# Side-chain swaps in a minibinder against a bacterial cytoplasmic protein

The target is a bacterial cytoplasmic protein.

Target sequence: MNKDREKVLNRLKRIEGQIRGLQRLVESGAPCVDVITQMSAVTSAMKKTAGVIIVNNMNKCIHEVSENPEVRQKEFQMALMRFIDLS

Starting binder: PITPRDLFDTPEDALEFLRETAADVLGDGEFSSERQRRIDAVVLEYYLEIFERSEAPELRRAAEEFAEAYRRSQ

Predicted starting complex, target first:
Amino acid sequence: MNKDREKVLNRLKRIEGQIRGLQRLVESGAPCVDVITQMSAVTSAMKKTAGVIIVNNMNKCIHEVSENPEVRQKEFQMALMRFIDLS
Amino acid sequence: PITPRDLFDTPEDALEFLRETAADVLGDGEFSSERQRRIDAVVLEYYLEIFERSEAPELRRAAEEFAEAYRRSQ
């Protein structure tokens, strides 16, 4: 379908698998460091996926919404600030 | 001991994860801060050790390649 959407979905599917791995670690009573390290990997992957989404929306706003670029730029800036706060 | 199968659904997912994490640590990563790169480096070291012991030859070879690159970057 859309290449940008497919790229995001593939990243999310890999994250889903890593969360299942995290569940297995918790269920098996793995040491705290193993659980936290896998969780850190998931968190990093989520932030990178958000970055991809933000870049995709920035390009779309520039290309598709020429009559009200100020409104779209503000919406993008707010999304970016939310992403930064999550880090 | 923990194996890549404990952490990922498929060897392909494990390989893509390692490639992305290594790229983040070695300077090609997207949307990384210096603090995030330090976290990713700790994560990379953890997974390199696990992948080096994998039964899957492709994962072992990837781990060996990135471990060497990482040591050179130190």

All structures and binding effects described here are computed rather than measured.

## The central loop and first helix

In our computational screen, E30P is predicted to leave binding about unchanged. Binder Glu30, in the loop between the first two helices, only grazes target Arg11, Lys48 and Val52, so it may have little to lose. The mutant cannot be placed reliably, and the starting design remains the current lead.

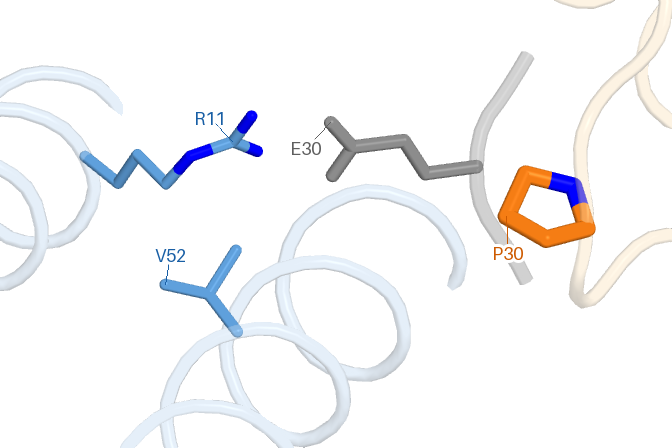
E30P, overlaid on the earlier design's pose, is shown near target Arg11 and Val52, with the old side chain gray, the new one orange and target residues blue. Here and below, any dashes link polar atoms that lie close in one sampled model; the text follows the consensus of the predictions, so the two can differ.

F17D is expected to improve binding. In the binder's first helix, Phe17 rests against target Gln18 and Ala41. Asp17 gives up Ala41 but forms a salt bridge with Arg14 and a hydrogen bond to Gln18, suggesting that a carboxylate suits this basic, polar patch better than a ring. Binder Asp9 also gains a salt bridge to target Arg24, although other N-terminal contacts lapse. This mutant becomes the current lead.

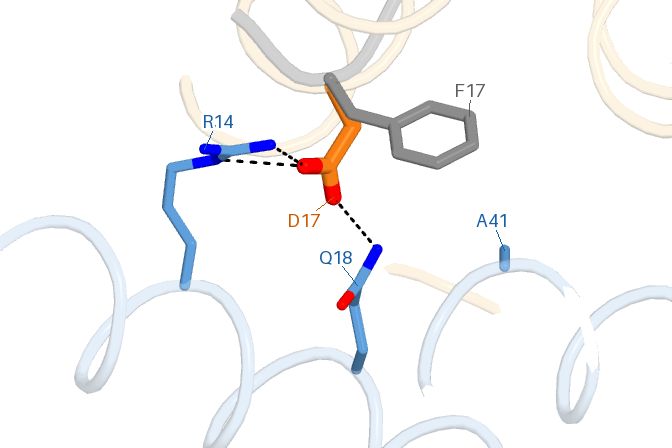
F17D is shown with target Arg14, Gln18 and Ala41.

## The binder's loops and second helix

As a result of R5S/Y47W, much predicted affinity is lost. Binder Arg5, in the N-terminal loop, only brushes target Arg24, while Tyr47 in the second helix hydrogen-bonds to target Gln38. Tryptophan is bulkier and lacks that hydroxyl, but with no dependable pose and both swaps made together, neither can be singled out.

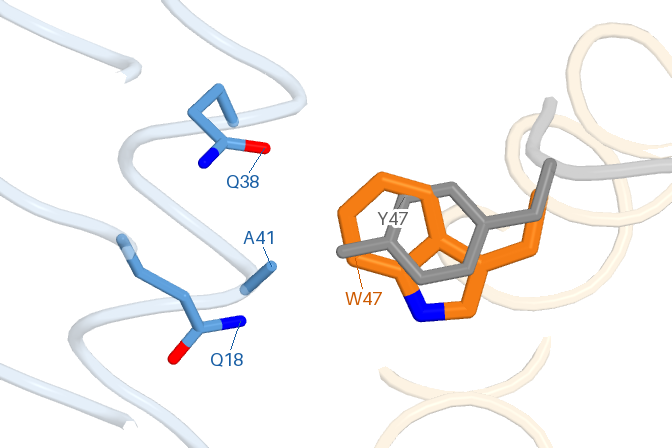
Y47W is shown with target Gln18, Gln38 and Ala41.

L7R is predicted to weaken binding sharply. Leu7, in the binder's N-terminal loop, packs against target Leu25 and Gln38. The mutant's placement is uncertain, but a long, positively charged side chain is plausibly a poor substitute beside a leucine and close to target Arg24.

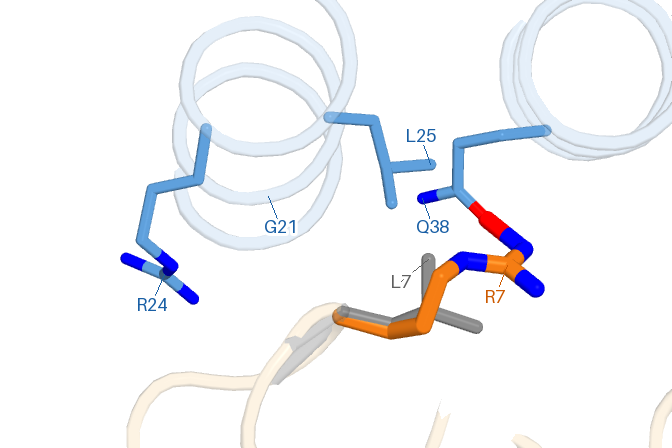
L7R is shown with target Gly21, Arg24, Leu25 and Gln38.

E30P, now made on the current lead carrying Asp17, is expected to impair binding. Binder Glu30 has no persistent target contact here, and the mutant again lacks a reliable pose, so contacts do not explain the decline. Proline may restrict the loop in a way that this background tolerates less well.

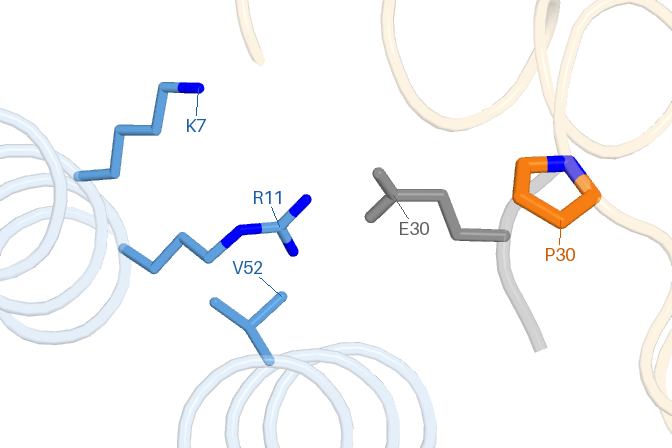
E30P is shown with target Lys7, Arg11 and Val52.

With L7Q, predicted affinity falls. Glutamine puts a polar amide where binder Leu7 meets target Leu25 and Gln38, and no trustworthy pose emerges. Since a neutral replacement also fares worse, the problem at this position seems to go beyond charge and may include lost hydrophobic packing.

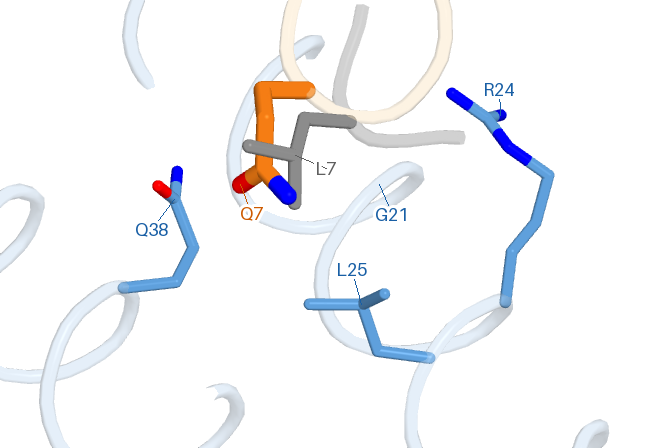
L7Q is shown with target Gly21, Arg24, Leu25 and Gln38.

I2N/F31D is predicted to weaken binding greatly. Binder Ile2, near the N terminus, lies against target Asp34, and Phe31 in the central loop covers target Gly51, Val52, Val55 and Ile84. Both swaps replace hydrophobic groups with polar ones, and aspartate looks especially ill suited to that nonpolar patch. The mutant's pose is unresolved, however, and the loss cannot be divided between them.

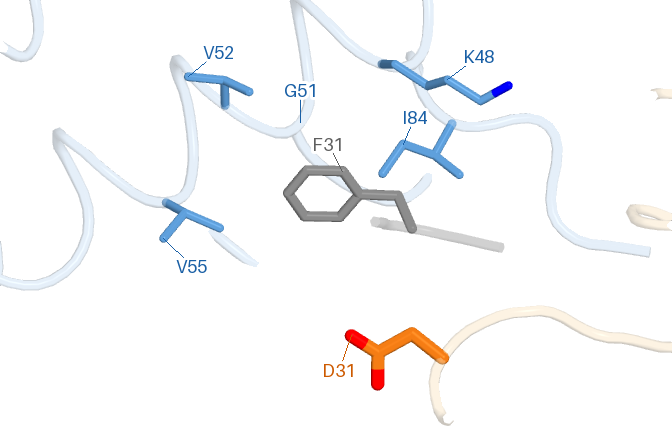
F31D, overlaid on the earlier design's pose, is shown with target Lys48, Gly51, Val52, Val55 and Ile84.

## Contacts around target Asp34 to Lys48

D24T/Y47W is expected to improve binding. In the binder's first helix, Thr24 replaces the salt bridge between Asp24 and target Lys48 with a hydrogen bond. Trp47 trades the tyrosine's hydrogen bond to target Gln38 for packing on Ala41, whose small side chain may leave room for an indole. Binder Ile2 and Phe8 also regain contact with target Leu25 and Gln18, respectively, while the salt bridge from Asp9 to target Arg24 disappears. Neither swap can take sole credit, but Trp47 is evidently acceptable in this combination. Both are carried forward in the current lead.

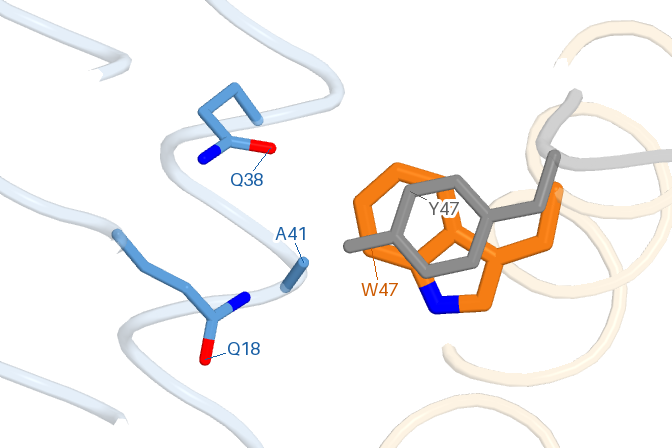
Y47W is shown with target Gln18, Gln38 and Ala41.

As a result of Y46S, predicted affinity drops steeply. Tyr46, in the binder's second helix, packs on target Asp34 and Thr37 and hydrogen-bonds to Asp34. Serine keeps a hydroxyl but is probably too short to supply either interaction, although the mutant's pose is too uncertain to confirm this.

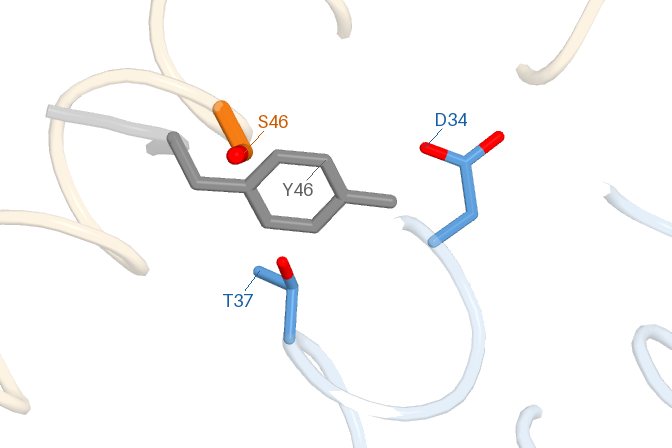
Y46S is shown with target Asp34 and Thr37.

L7F is predicted to weaken binding severely. Binder Phe7 retains leucine's contacts with target Leu25 and Gln38, reaches Gly21 and adds a backbone hydrogen bond with Gln18. Elsewhere, however, binder Asp17 loses its salt bridge to target Arg14, and binder Ile2 and Tyr46 lose their packing and hydrogen bond, respectively, with target Asp34. The larger ring may shift the binder's seating. Together with the polar swaps, this suggests that position 7 needs leucine's size as well as its hydrophobicity.

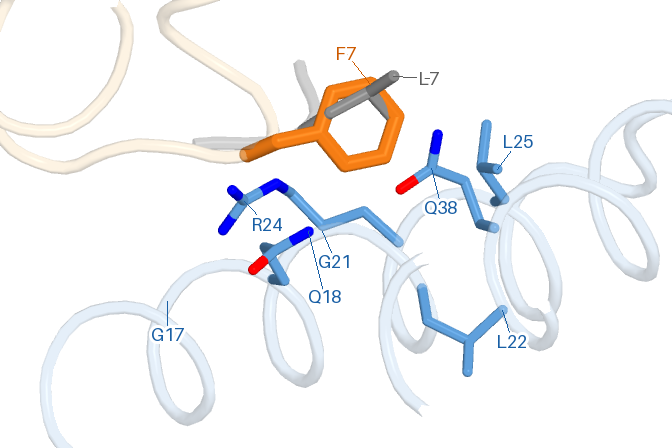
L7F is shown with target residues including Gln18, Gly21, Leu25 and Gln38.

Q36E is expected to impair binding. Gln36, in the binder's second helix, hydrogen-bonds to target Ser44 and Lys47, whereas Glu36 keeps only the bond to Ser44. No salt bridge to Lys47 appears, and the nearby target Asp85 may make an added negative charge unwelcome.

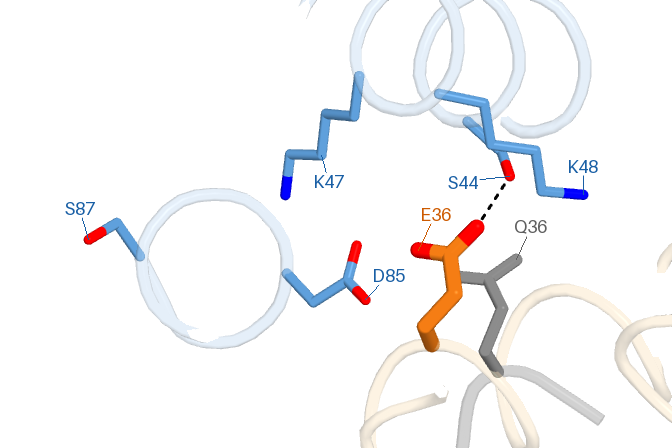
Q36E is shown with target Ser44, Lys47, Lys48, Asp85 and Ser87.

## The helices and the turn between them

With E34P, predicted affinity is gained. Neither Glu34 nor Pro34, at the start of the binder's second helix, makes lasting contact with the target, so the benefit is presumably indirect. Proline often fits the first turn of a helix and may steady it. In the model, binder Arg5 and Phe8 gain backbone hydrogen bonds to target Arg24, and Asp9 settles against target Gly17. Binder Arg35 moves away from the like-charged target Lys47 but loses a hydrogen bond to the Ser87 backbone. This mutant becomes the current lead.

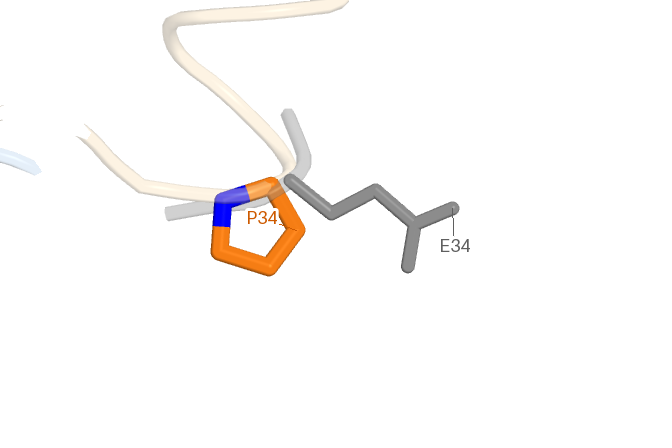
E34P is shown with no target residue close enough to be drawn.

Y46S, repeated in the Pro34 background, is predicted to weaken binding. Binder Ser46 only skims target Thr37, forfeiting the tyrosine's packing and its hydrogen bond to Asp34. A hydrogen bond to target Gln38 is also lost from binder Trp47, while the Leu7 backbone gains one. The penalty is milder than before but again points to the value of tyrosine's reach.

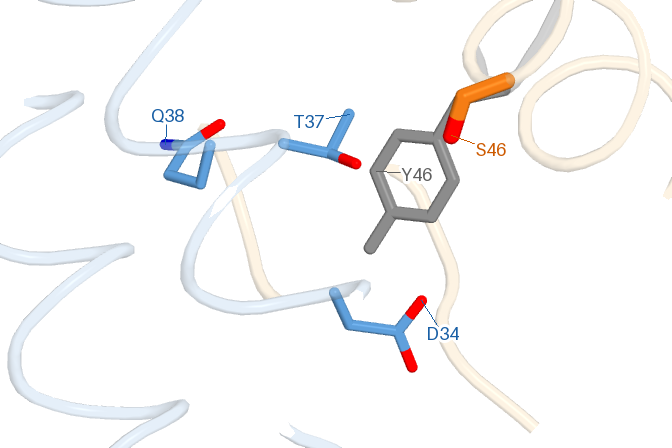
Y46S is shown with target Asp34, Thr37 and Gln38.

E30L is expected to improve binding. In the current lead, binder Glu30 forms a salt bridge with target Arg11, whereas Leu30 has no stable target contact. Binder Phe31 also loses its packing on target Val55, and Phe8 its backbone bond to target Arg24, so the contacts do not account for the gain. Leucine may favor a useful loop shape without proline's backbone constraint. The swap is kept in the current lead.

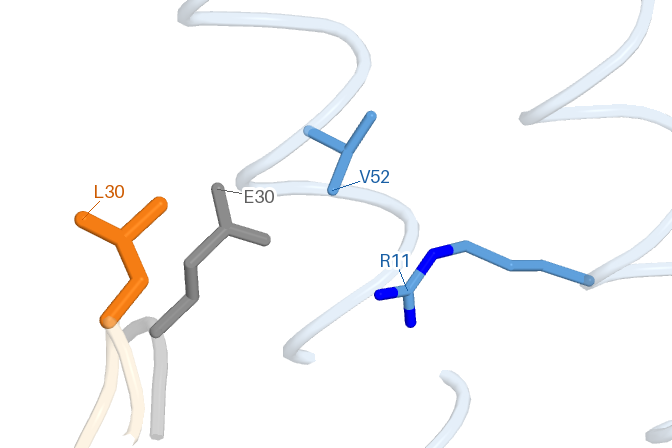
E30L is shown with target Arg11 and Val52.

As a result of D17E, predicted affinity is neither appreciably gained nor lost. Binder Glu17 preserves the salt bridge to target Arg14 but not the hydrogen bond to Gln18. Binder Glu20 also loses its bridge to Arg14, and Gln36 its bond to target Lys47. The similar outcome suggests that negative charge matters more than chain length at position 17. The current lead retains Asp17.

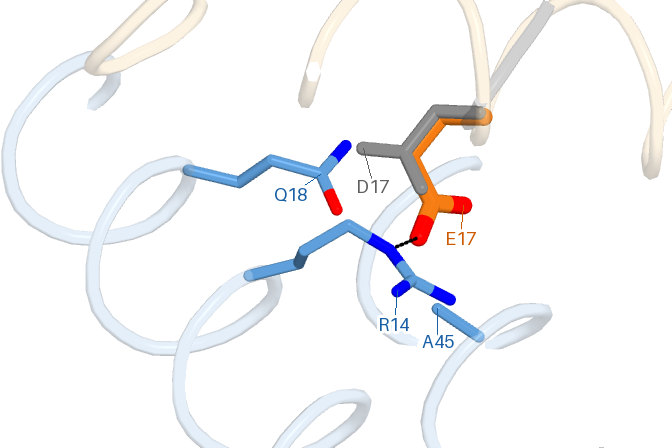
D17E is shown with target Arg14, Gln18 and Ala45.

R35S is predicted to weaken binding substantially. In the current lead, Arg35 extends from the binder's second helix to pack on target Asp85 and hydrogen-bond to the backbone of Asp85 and Ser87, despite lying near the positive Lys47. Ser35 keeps none of these contacts, and binder Thr24 and Phe31 also stop packing on target Lys48. Arginine's hold on the target's C terminus apparently outweighs the nearby repulsion.

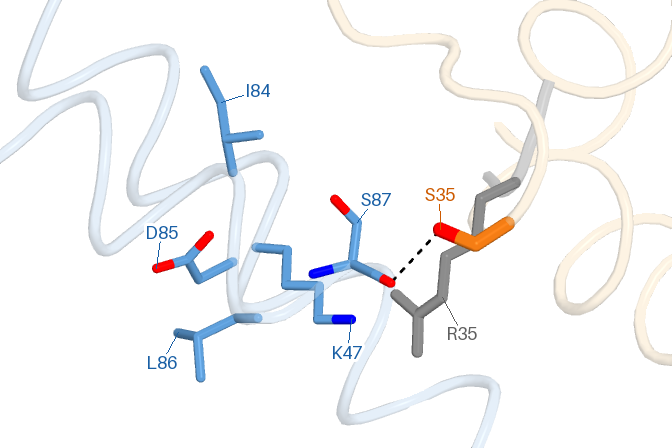
R35S is shown with target Lys47 and the C-terminal residues Ile84 to Ser87.

## The complete interface

The best design carries F17D/D24T/E30L/E34P/Y47W. It is predicted to bind far better than the starting design, and its interface is modelled with confidence.

Final binder: PITPRDLFDTPEDALEDLRETAATVLGDGLFSSPRQRRIDAVVLEYWLEIFERSEAPELRRAAEEFAEAYRRSQ

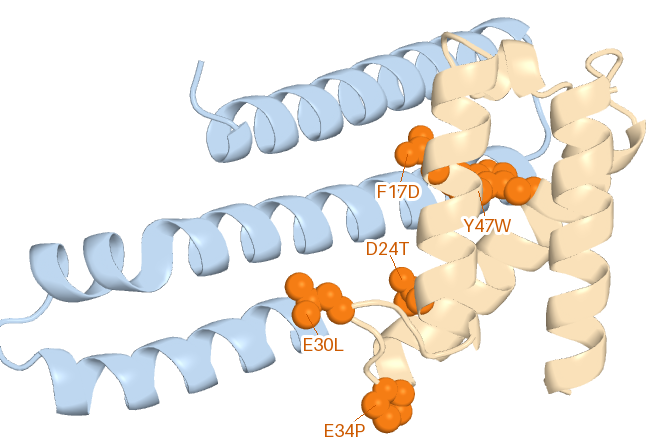
The whole final complex is shown with the target pale blue, the binder pale orange and side chains that differ from the start as orange spheres.

The predictions favor a binder that meets the target's basic patch with acids. Position 17 takes aspartate or glutamate against target Arg14, while the unvaried binder Glu20, Asp9 and Asp40 pair with target Arg11/Arg14, Arg20 and Lys48, respectively. Around target Ser44 and Lys47, neutral glutamine is preferred to glutamate at binder position 36.

Elsewhere, the favored side chains are leucine at position 7 against target Leu25, tyrosine at 46 reaching target Asp34 and Thr37, and arginine at 35 holding the target's C terminus. Binder Thr24 with Trp47, and the retention of Ile2 with Phe31, are supported only as pairs. Binder Pro34 and Leu30 appear to help without steady target contact.

The predictions argue against polar, charged or aromatic replacements for binder Leu7, shortening Tyr46 or Arg35 to serine, and proline at position 30. An extra contact or a nearby opposite charge does not by itself ensure better predicted binding.